User: My starting design is a 63-residue minibinder against inosine-5'-monophosphate dehydrogenase from Picrophilus torridus. How does it sit?

Binder: MKTFAEKLDEAIEIIDRSPKPDGDLRAFLKIIRYIYGEDGDGGDEEERKALRLAEQFLDYILQ

Target: MVLYAEDIMHRDNRVYDPDTDCLTASKIMSDERHGYIIIGKNGKPEGIITEWDLINKVLARNINPEGIKLKDIMSTNLISVSSKTPMDRIADIMAINGIRRLLVIENGKFLGVITSRDILRFFHDYVKDVVDIASKFGIR

Computed backbone of the complex, before any changes:
Amino acid sequence: MVLYAEDIMHRDNRVYDPDTDCLTASKIMSDERHGYIIIGKNGKPEGIITEWDLINKVLARNINPEGIKLKDIMSTNLISVSSKTPMDRIADIMAINGIRRLLVIENGKFLGVITSRDILRFFHDYVKDVVDIASKFGIR
Amino acid sequence: MKTFAEKLDEAIEIIDRSPKPDGDLRAFLKIIRYIYGEDGDGGDEEERKALRLAEQFLDYILQ
């Protein structure tokens, strides 16, 4: 059995306006309990910003978050895969590029985000059943 | 005495040499090895649980 991007992604295709200020962005992250926001126009991703970006680029520099727009600090190096990209390939892309998040885009449409934590969650659930079964039968 | 990283590297090597490699398991082990590393003490509780379970699993398959 092969897991694909569409099986593990967060199905959330929201993008936020690049002119959004960082205080509003922090409220969005807090309300939605996401550690990131995808930024763009007309449903098309143009950038990403994380909680760490807000801490490192705004708060730790004593900058008023109302005075900074997402477009001014967002990362524009977005990496994406199609919905039928195997998880093995996704893991290679994350490892090679040193990233923990990538976008799922299919036929020009932004479908969702895959995080390395999502992959760990699937592994945890997969392996848990194997370990529990072996321990019940004393296999070792 | 094998470290967690050595167990991960060994398991990945075994999968890579398999005539029918399990791509999902390979993906899991690579994420653990290269994104989180063997000392996942900096991760959240859910991540740490996954890493502990991963080592338990590796002990099964590398016997």

Model: The binder's second helix lays Phe28, Ile31 and Ile32 against a hydrophobic patch that includes target Met87, Ile119, Leu120 and Phe123. Its third helix runs past target His124 and Val127, and salt bridges reach target Asp88, Asp92 and Arg117. All structures and binding effects here are computed, so experiments might show something different.

User: What does the edit G23K do? Binder Gly23, in the second helix, only grazes target Asp88.

Model: Predicted affinity is about the same, so the parent sequence stays. Lys23 rests against target Asp88 without forming a salt bridge, which may be why it adds little.

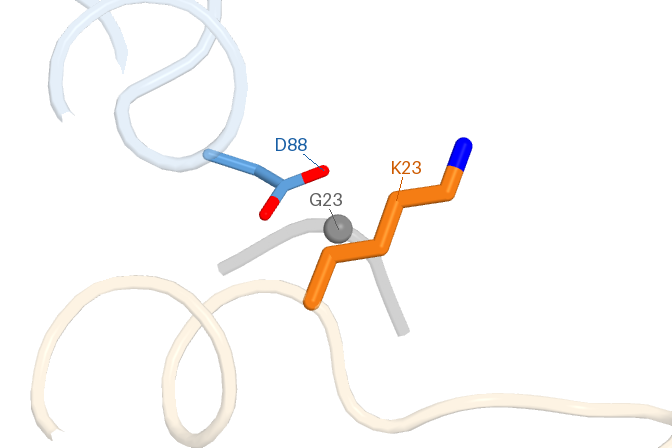
G23K beside target Asp88, with the old side chain gray, the new one orange and target residues blue. Throughout, dashed lines are the polar contacts of just the one model drawn; the description keeps to bonds found in a majority of the models.

User: And A27F? Binder Ala27, a turn further along, lies against target Met87 and Asp88.

Model: It is predicted to weaken binding greatly. No reliable bound arrangement emerges, probably because the ring has no room between the helices.

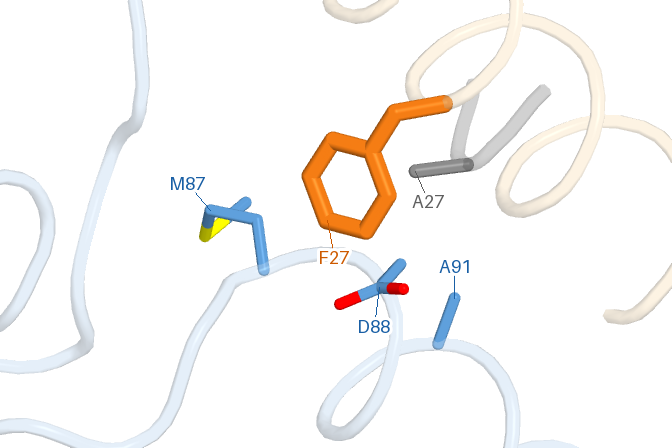
A27F with target Met87, Asp88 and Ala91.

User: What about A27M, at the same spot?

Model: Predicted affinity again falls steeply, and the binder's placement is uncertain. Even a flexible side chain seems too bulky here.

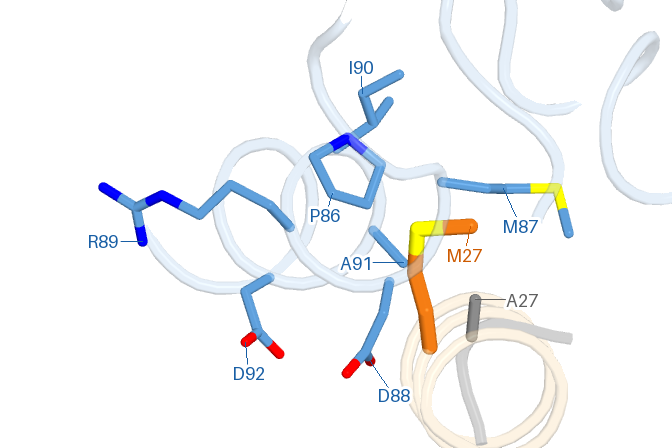
A27M laid onto the parent's pose, with target residues Pro86 through Asp92.

User: Binder Arg26 forms salt bridges with target Asp88 and Asp92. What does R26Y do?

Model: It is predicted to weaken binding. Tyr26 still touches target Asp88, but a neutral ring cannot pair with the acids, which likely explains the loss.

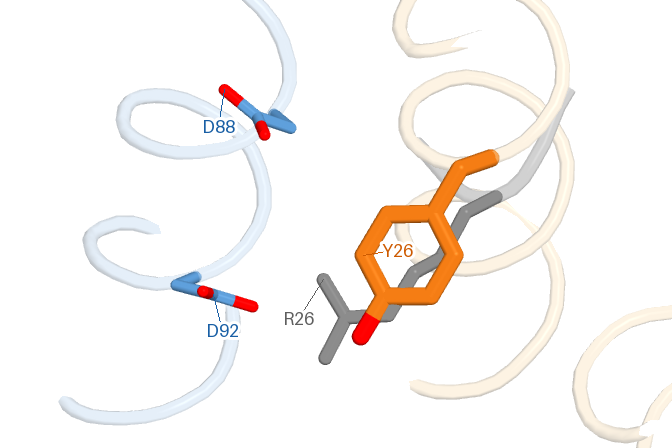
R26Y with target Asp88 and Asp92.

User: Suppose a step combines D22S, K30L and A54L. Binder Asp22, in a loop, brushes target Tyr126, Lys30 pairs with target Asp92, and third-helix Ala54 touches target Phe123.

Model: Predicted affinity falls sharply, with no dependable pose. A lost charge pair or crowding at binder position 54 could contribute, but the edits cannot be separated.

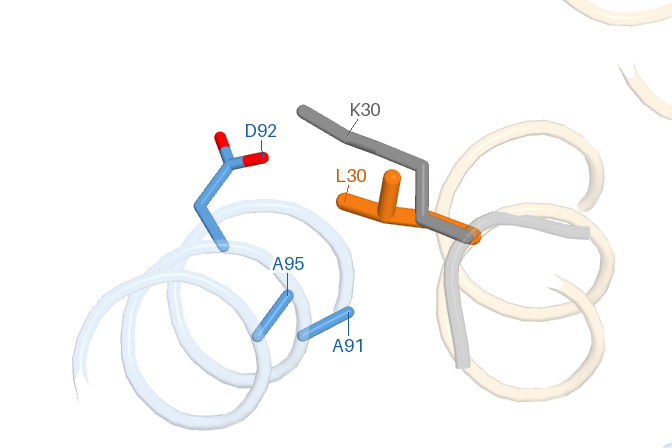
K30L with target Ala91, Asp92 and Ala95.

User: What about A27G, removing the methyl group that meets target Met87 and Asp88?

Model: It is predicted to strengthen binding, and this becomes the parent sequence. Gly27 only skims the target, while binder Phe28 gains target Leu3 and binder Lys30 gains target Ala91, though binder Asp24 leaves target Met87. Losing the methyl plausibly lets the helix settle closer.

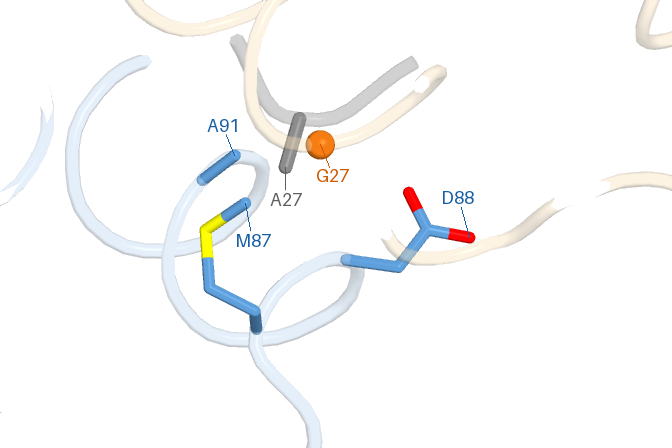
A27G with target Met87, Asp88 and Ala91.

User: And G42T? Binder Gly42 sits in a loop with no lasting target contact.

Model: Predicted affinity is essentially unchanged, and the edit is not kept. Thr42 also stays clear of the target, presumably why it matters little.

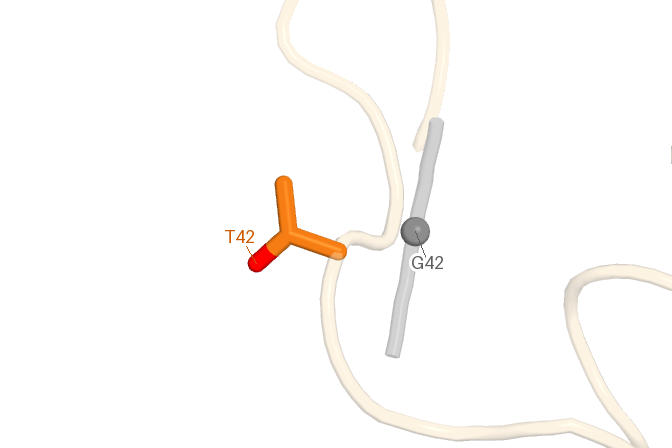
G42T, with the old binder laid onto the new pose and no target residue close enough to draw.

User: How about D22S, F28L and E46N? Binder Asp22 now hydrogen-bonds to target Tyr126. Phe28 nestles among target Leu3, Met87, Ile119, Phe122, Phe123 and Tyr126, and third-helix Glu46 pairs with target Arg117 and Arg121.

Model: This step is predicted to weaken binding greatly. Ser22 loses the hydrogen bond, Asn46 loses the salt bridges, and Leu28 keeps only target Met87, Phe123 and Tyr126. Any of these losses could matter.

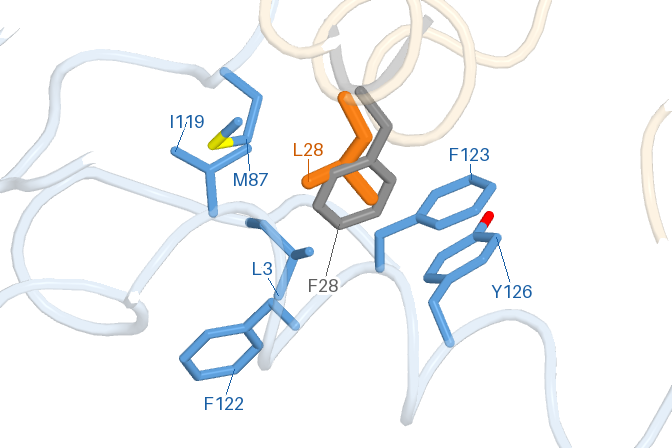
F28L with target Leu3, Met87, Ile119, Phe122, Phe123 and Tyr126.

User: What of F28T, in that pocket, with L53E and Y60E? In the third helix, binder Leu53 touches target His124, Val127, Lys128 and Val131, while Tyr60 meets target Val131, Ala134, Ser135 and Arg140.

Model: Predicted affinity falls a long way. Thr28 retains only target Phe123, Glu53 hydrogen-bonds to target His124, and Glu60 disengages. Lost hydrophobic packing is the likely cause, though this step isolates no edit.

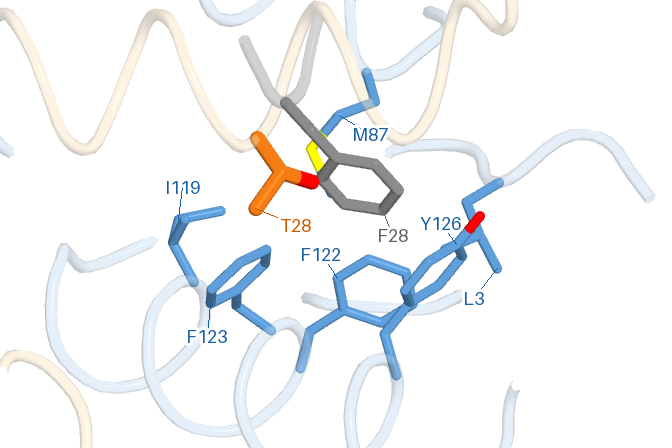
F28T among target residues including Met87, Ile119 and Phe123.

User: And L58A? Binder Leu58, in the third helix, has no persistent contact with the target.

Model: It is predicted to weaken binding. Ala58 makes no contact either, so direct interactions don't explain this. The leucine may support the binder's own fold.

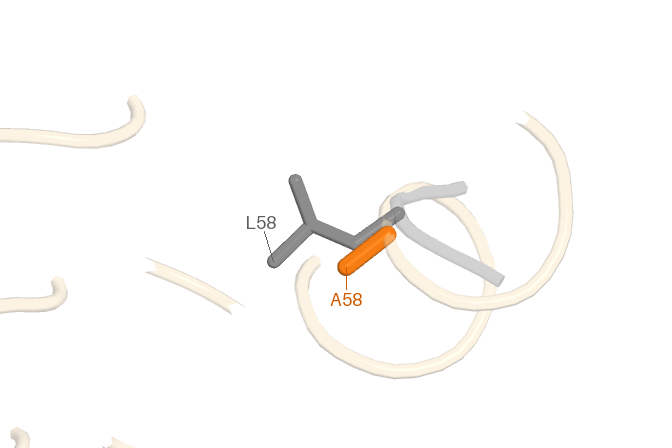
L58A, with no target residue near enough to draw.

User: Binder Gly43 is a loop residue without a regular target partner. What does G43D do?

Model: Predicted affinity falls. Asp43 gains a salt bridge with target Arg100, but binder Ile35 leaves target Met94 and binder Tyr36 loses its hydrogen bond to the backbone of target Arg117. The loop may need glycine's flexibility.

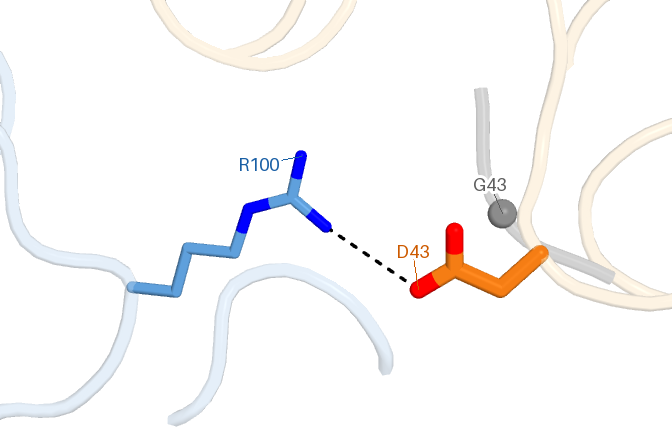
G43D with target Arg100.

User: What if F28T and Y60E come with I31E? Binder Ile31 lies against target Ala91, Met94 and Ile119.

Model: The step is predicted to weaken binding severely, and no trustworthy pose remains. Making neighboring hydrophobic positions polar together may strip too much from the interface's center.

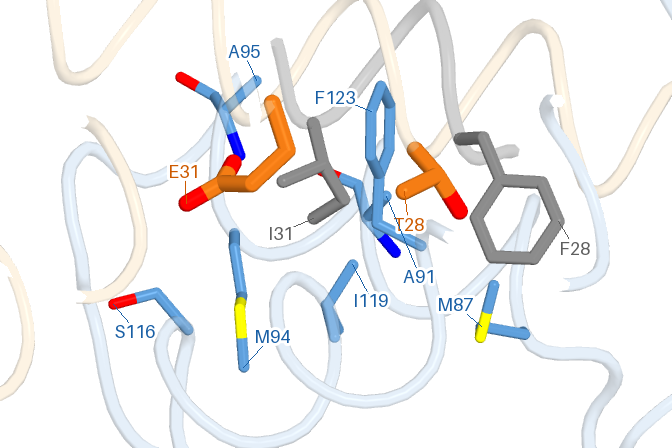
F28T and I31E with target residues including Met87, Met94, Ile119 and Phe123.

User: And F28V, I31Q and E46D, changing those same hydrophobic positions and the partner of target Arg117 and Arg121?

Model: Predicted affinity drops sharply. Val28 reaches only target Met87 and Phe123, Gln31 hydrogen-bonds to target Ser116, and the shorter Asp46 keeps target Arg117 but loses Arg121. An underfilled pocket is one plausible cause.

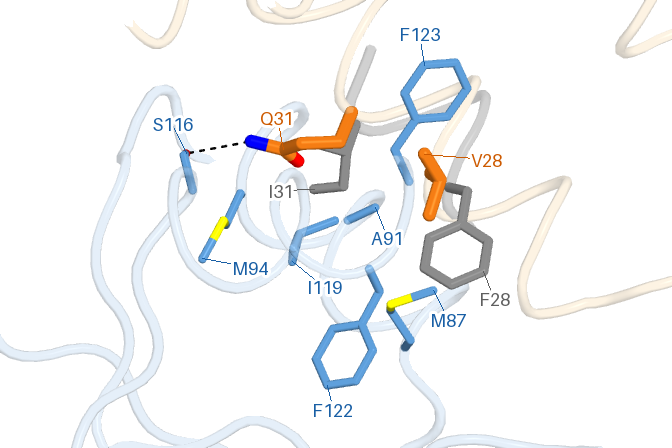
F28V and I31Q with target residues including Met87, Ser116, Ile119 and Phe123.

User: What does F28T do alone, replacing the ring in that pocket?

Model: It is predicted to weaken binding greatly. Thr28 touches target Ile119 and Phe123 but misses Leu3, Met87, Phe122 and Tyr126. This isolates binder position 28: the pocket appears to need a large hydrophobic ring, consistent with the steps containing leucine and valine there.

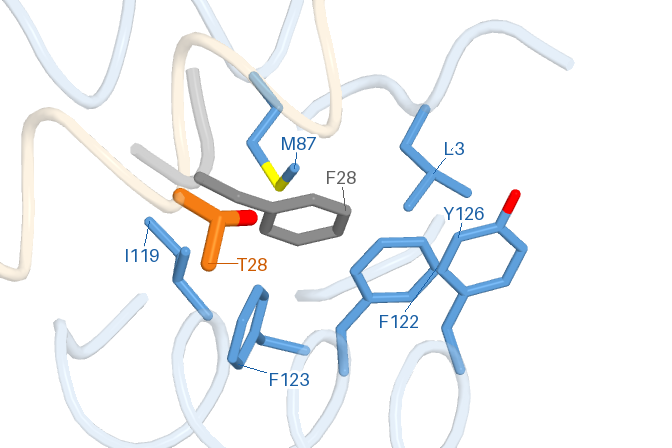
F28T with target Leu3, Met87, Ile119, Phe122, Phe123 and Tyr126.

User: Consider D24E, K30E and A54G. Binder Asp24 touches target Val2 and hydrogen-bonds to the backbone of target Leu3. Lys30 pairs with target Asp88 and Asp92, and Ala54 meets target Phe123.

Model: Predicted affinity falls steeply. Glu24 preserves the old contacts, but Glu30 puts negative charge beside target Asp92, and Gly54 hardly reaches target Phe123. Repulsion is a reasonable suspect, though it is not isolated.

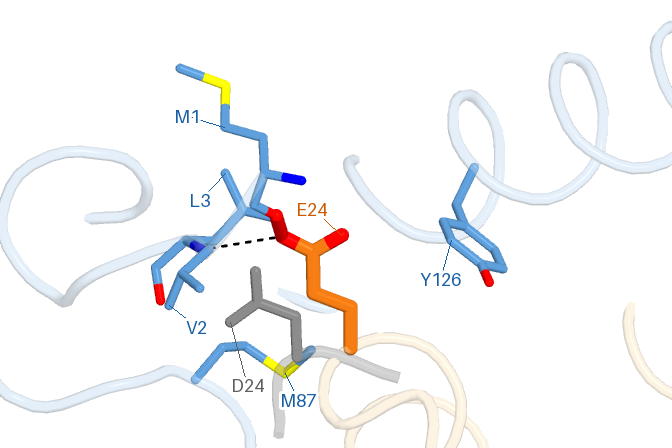
D24E with target Met1, Val2, Leu3, Met87 and Tyr126.

User: And G27Y? Binder Gly27 lightly brushes target Met87, Asp88 and Ala91.

Model: It is predicted to weaken binding drastically, leaving no convincing placement. As with phenylalanine and methionine, bulk here probably holds the helix off the target.

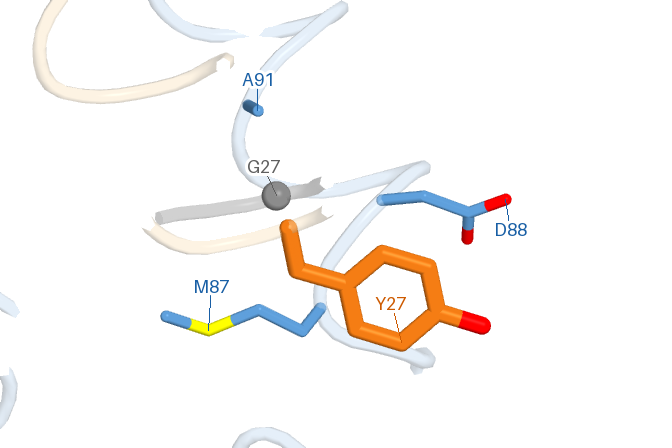
G27Y with target Met87, Asp88 and Ala91.

User: What about I31E, E46I and Y60E? The old residues meet the target around Met94, Arg117 and Val131, respectively.

Model: Predicted affinity holds roughly level, and the parent sequence stays. Glu31 hydrogen-bonds to target Ser116 and still touches target Ile119. Ile46 leans on target Arg117 without salt bridges, and Glu60 is detached. Binder Tyr34 gains target Met94, Gly98 and the Ile99 backbone, which may help offset the losses.

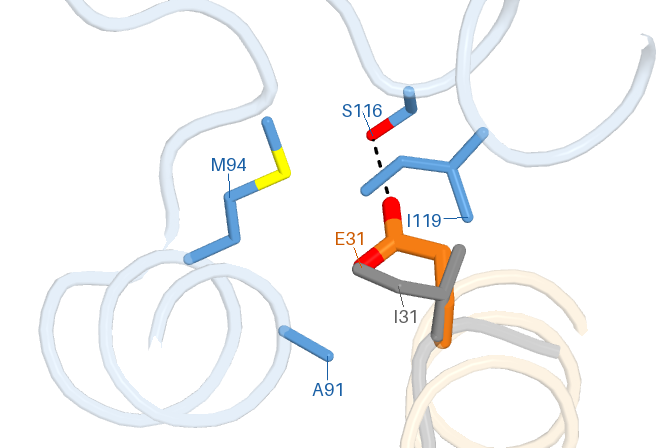
I31E with target Ala91, Met94, Ser116 and Ile119.

User: And D22G, Y34E and A54H? Binder Asp22 hydrogen-bonds to target Tyr126, second-helix Tyr34 rests on target Ala95, and Ala54 on target Phe123.

Model: Predicted affinity falls heavily, and the binding arrangement is unresolved. Histidine might crowd target Phe123, but the lost ring or hydrogen bond could equally be responsible.

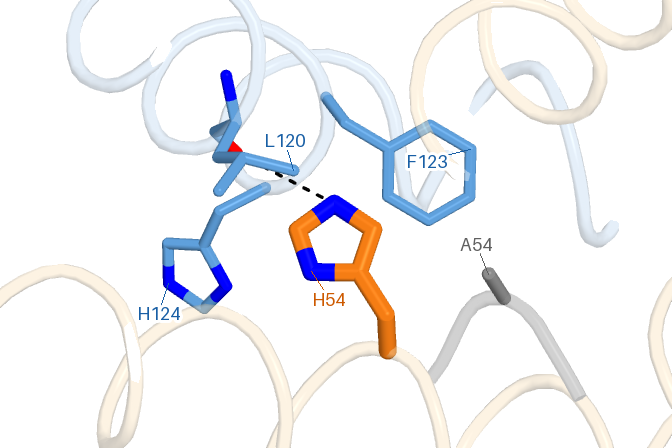
A54H with target Leu120, Phe123 and His124.

User: What about G23K, G37S and Y60E? Binder Gly23 grazes target Asp88, second-helix Gly37 has no stable contact, and Tyr60 meets target Val131, Ala134, Ser135 and Arg140.

Model: This step is predicted to strengthen binding, and all its edits join the parent sequence. Lys23 lies against target Asp88, while Ser37 and Glu60 make no lasting contact. Binder Arg26 gains a salt bridge to target Asp92 as binder Lys30 loses one to target Asp88, and binder Tyr34 replaces Ile35 against target Met94. These exchanges don't clearly explain the gain. G23K alone was neutral earlier, and no single edit can take the credit.

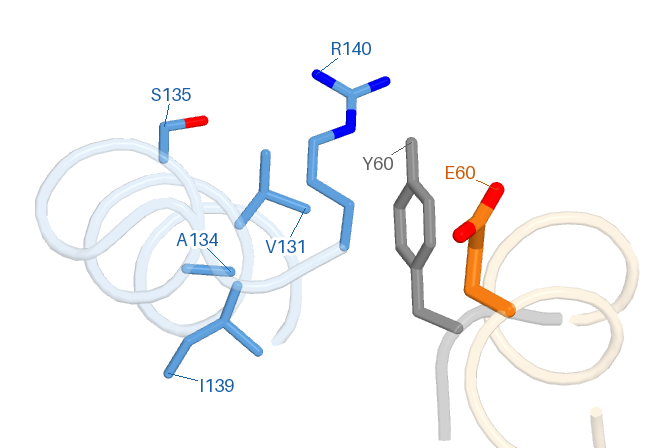
Y60E with target Val131, Ala134, Ser135, Ile139 and Arg140.

User: Which design is best overall?

Model: The one carrying G23K, A27G, G37S and Y60E. Its predicted affinity is far above the starting design's, and its interface is modelled with confidence.

Sequence: MKTFAEKLDEAIEIIDRSPKPDKDLRGFLKIIRYIYSEDGDGGDEEERKALRLAEQFLDEILQ

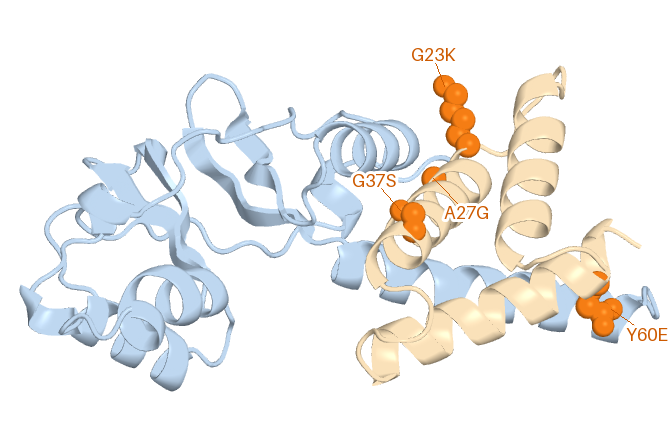
The final complex, with the target pale blue, the binder pale orange and side chains that differ from the start as orange spheres.

User: So what does this target want from a binder?

Model: Most clearly, the predictions favor a large aromatic side chain at binder position 28, where phenylalanine fills the pocket around target Met87, Ile119 and Phe123, next to a tiny residue, preferably glycine, at position 27.

They also favor positive charge at binder position 26, and probably 30, facing target Asp88 and Asp92. Binder Ile32, Tyr34, Ile35, Leu53, Ala54 and Phe57 extend the modelled packing, and binder acids face target Arg100, Arg117 and Arg121, though these contributions are not isolated. Binder positions 31, 46 and 60 tolerate change in some combinations.

The predictions argue against bulk at binder position 27, a smaller residue at 28 and, more tentatively, an acid at 30. They also favor keeping binder Gly43 and Leu58, even though neither holds the target directly.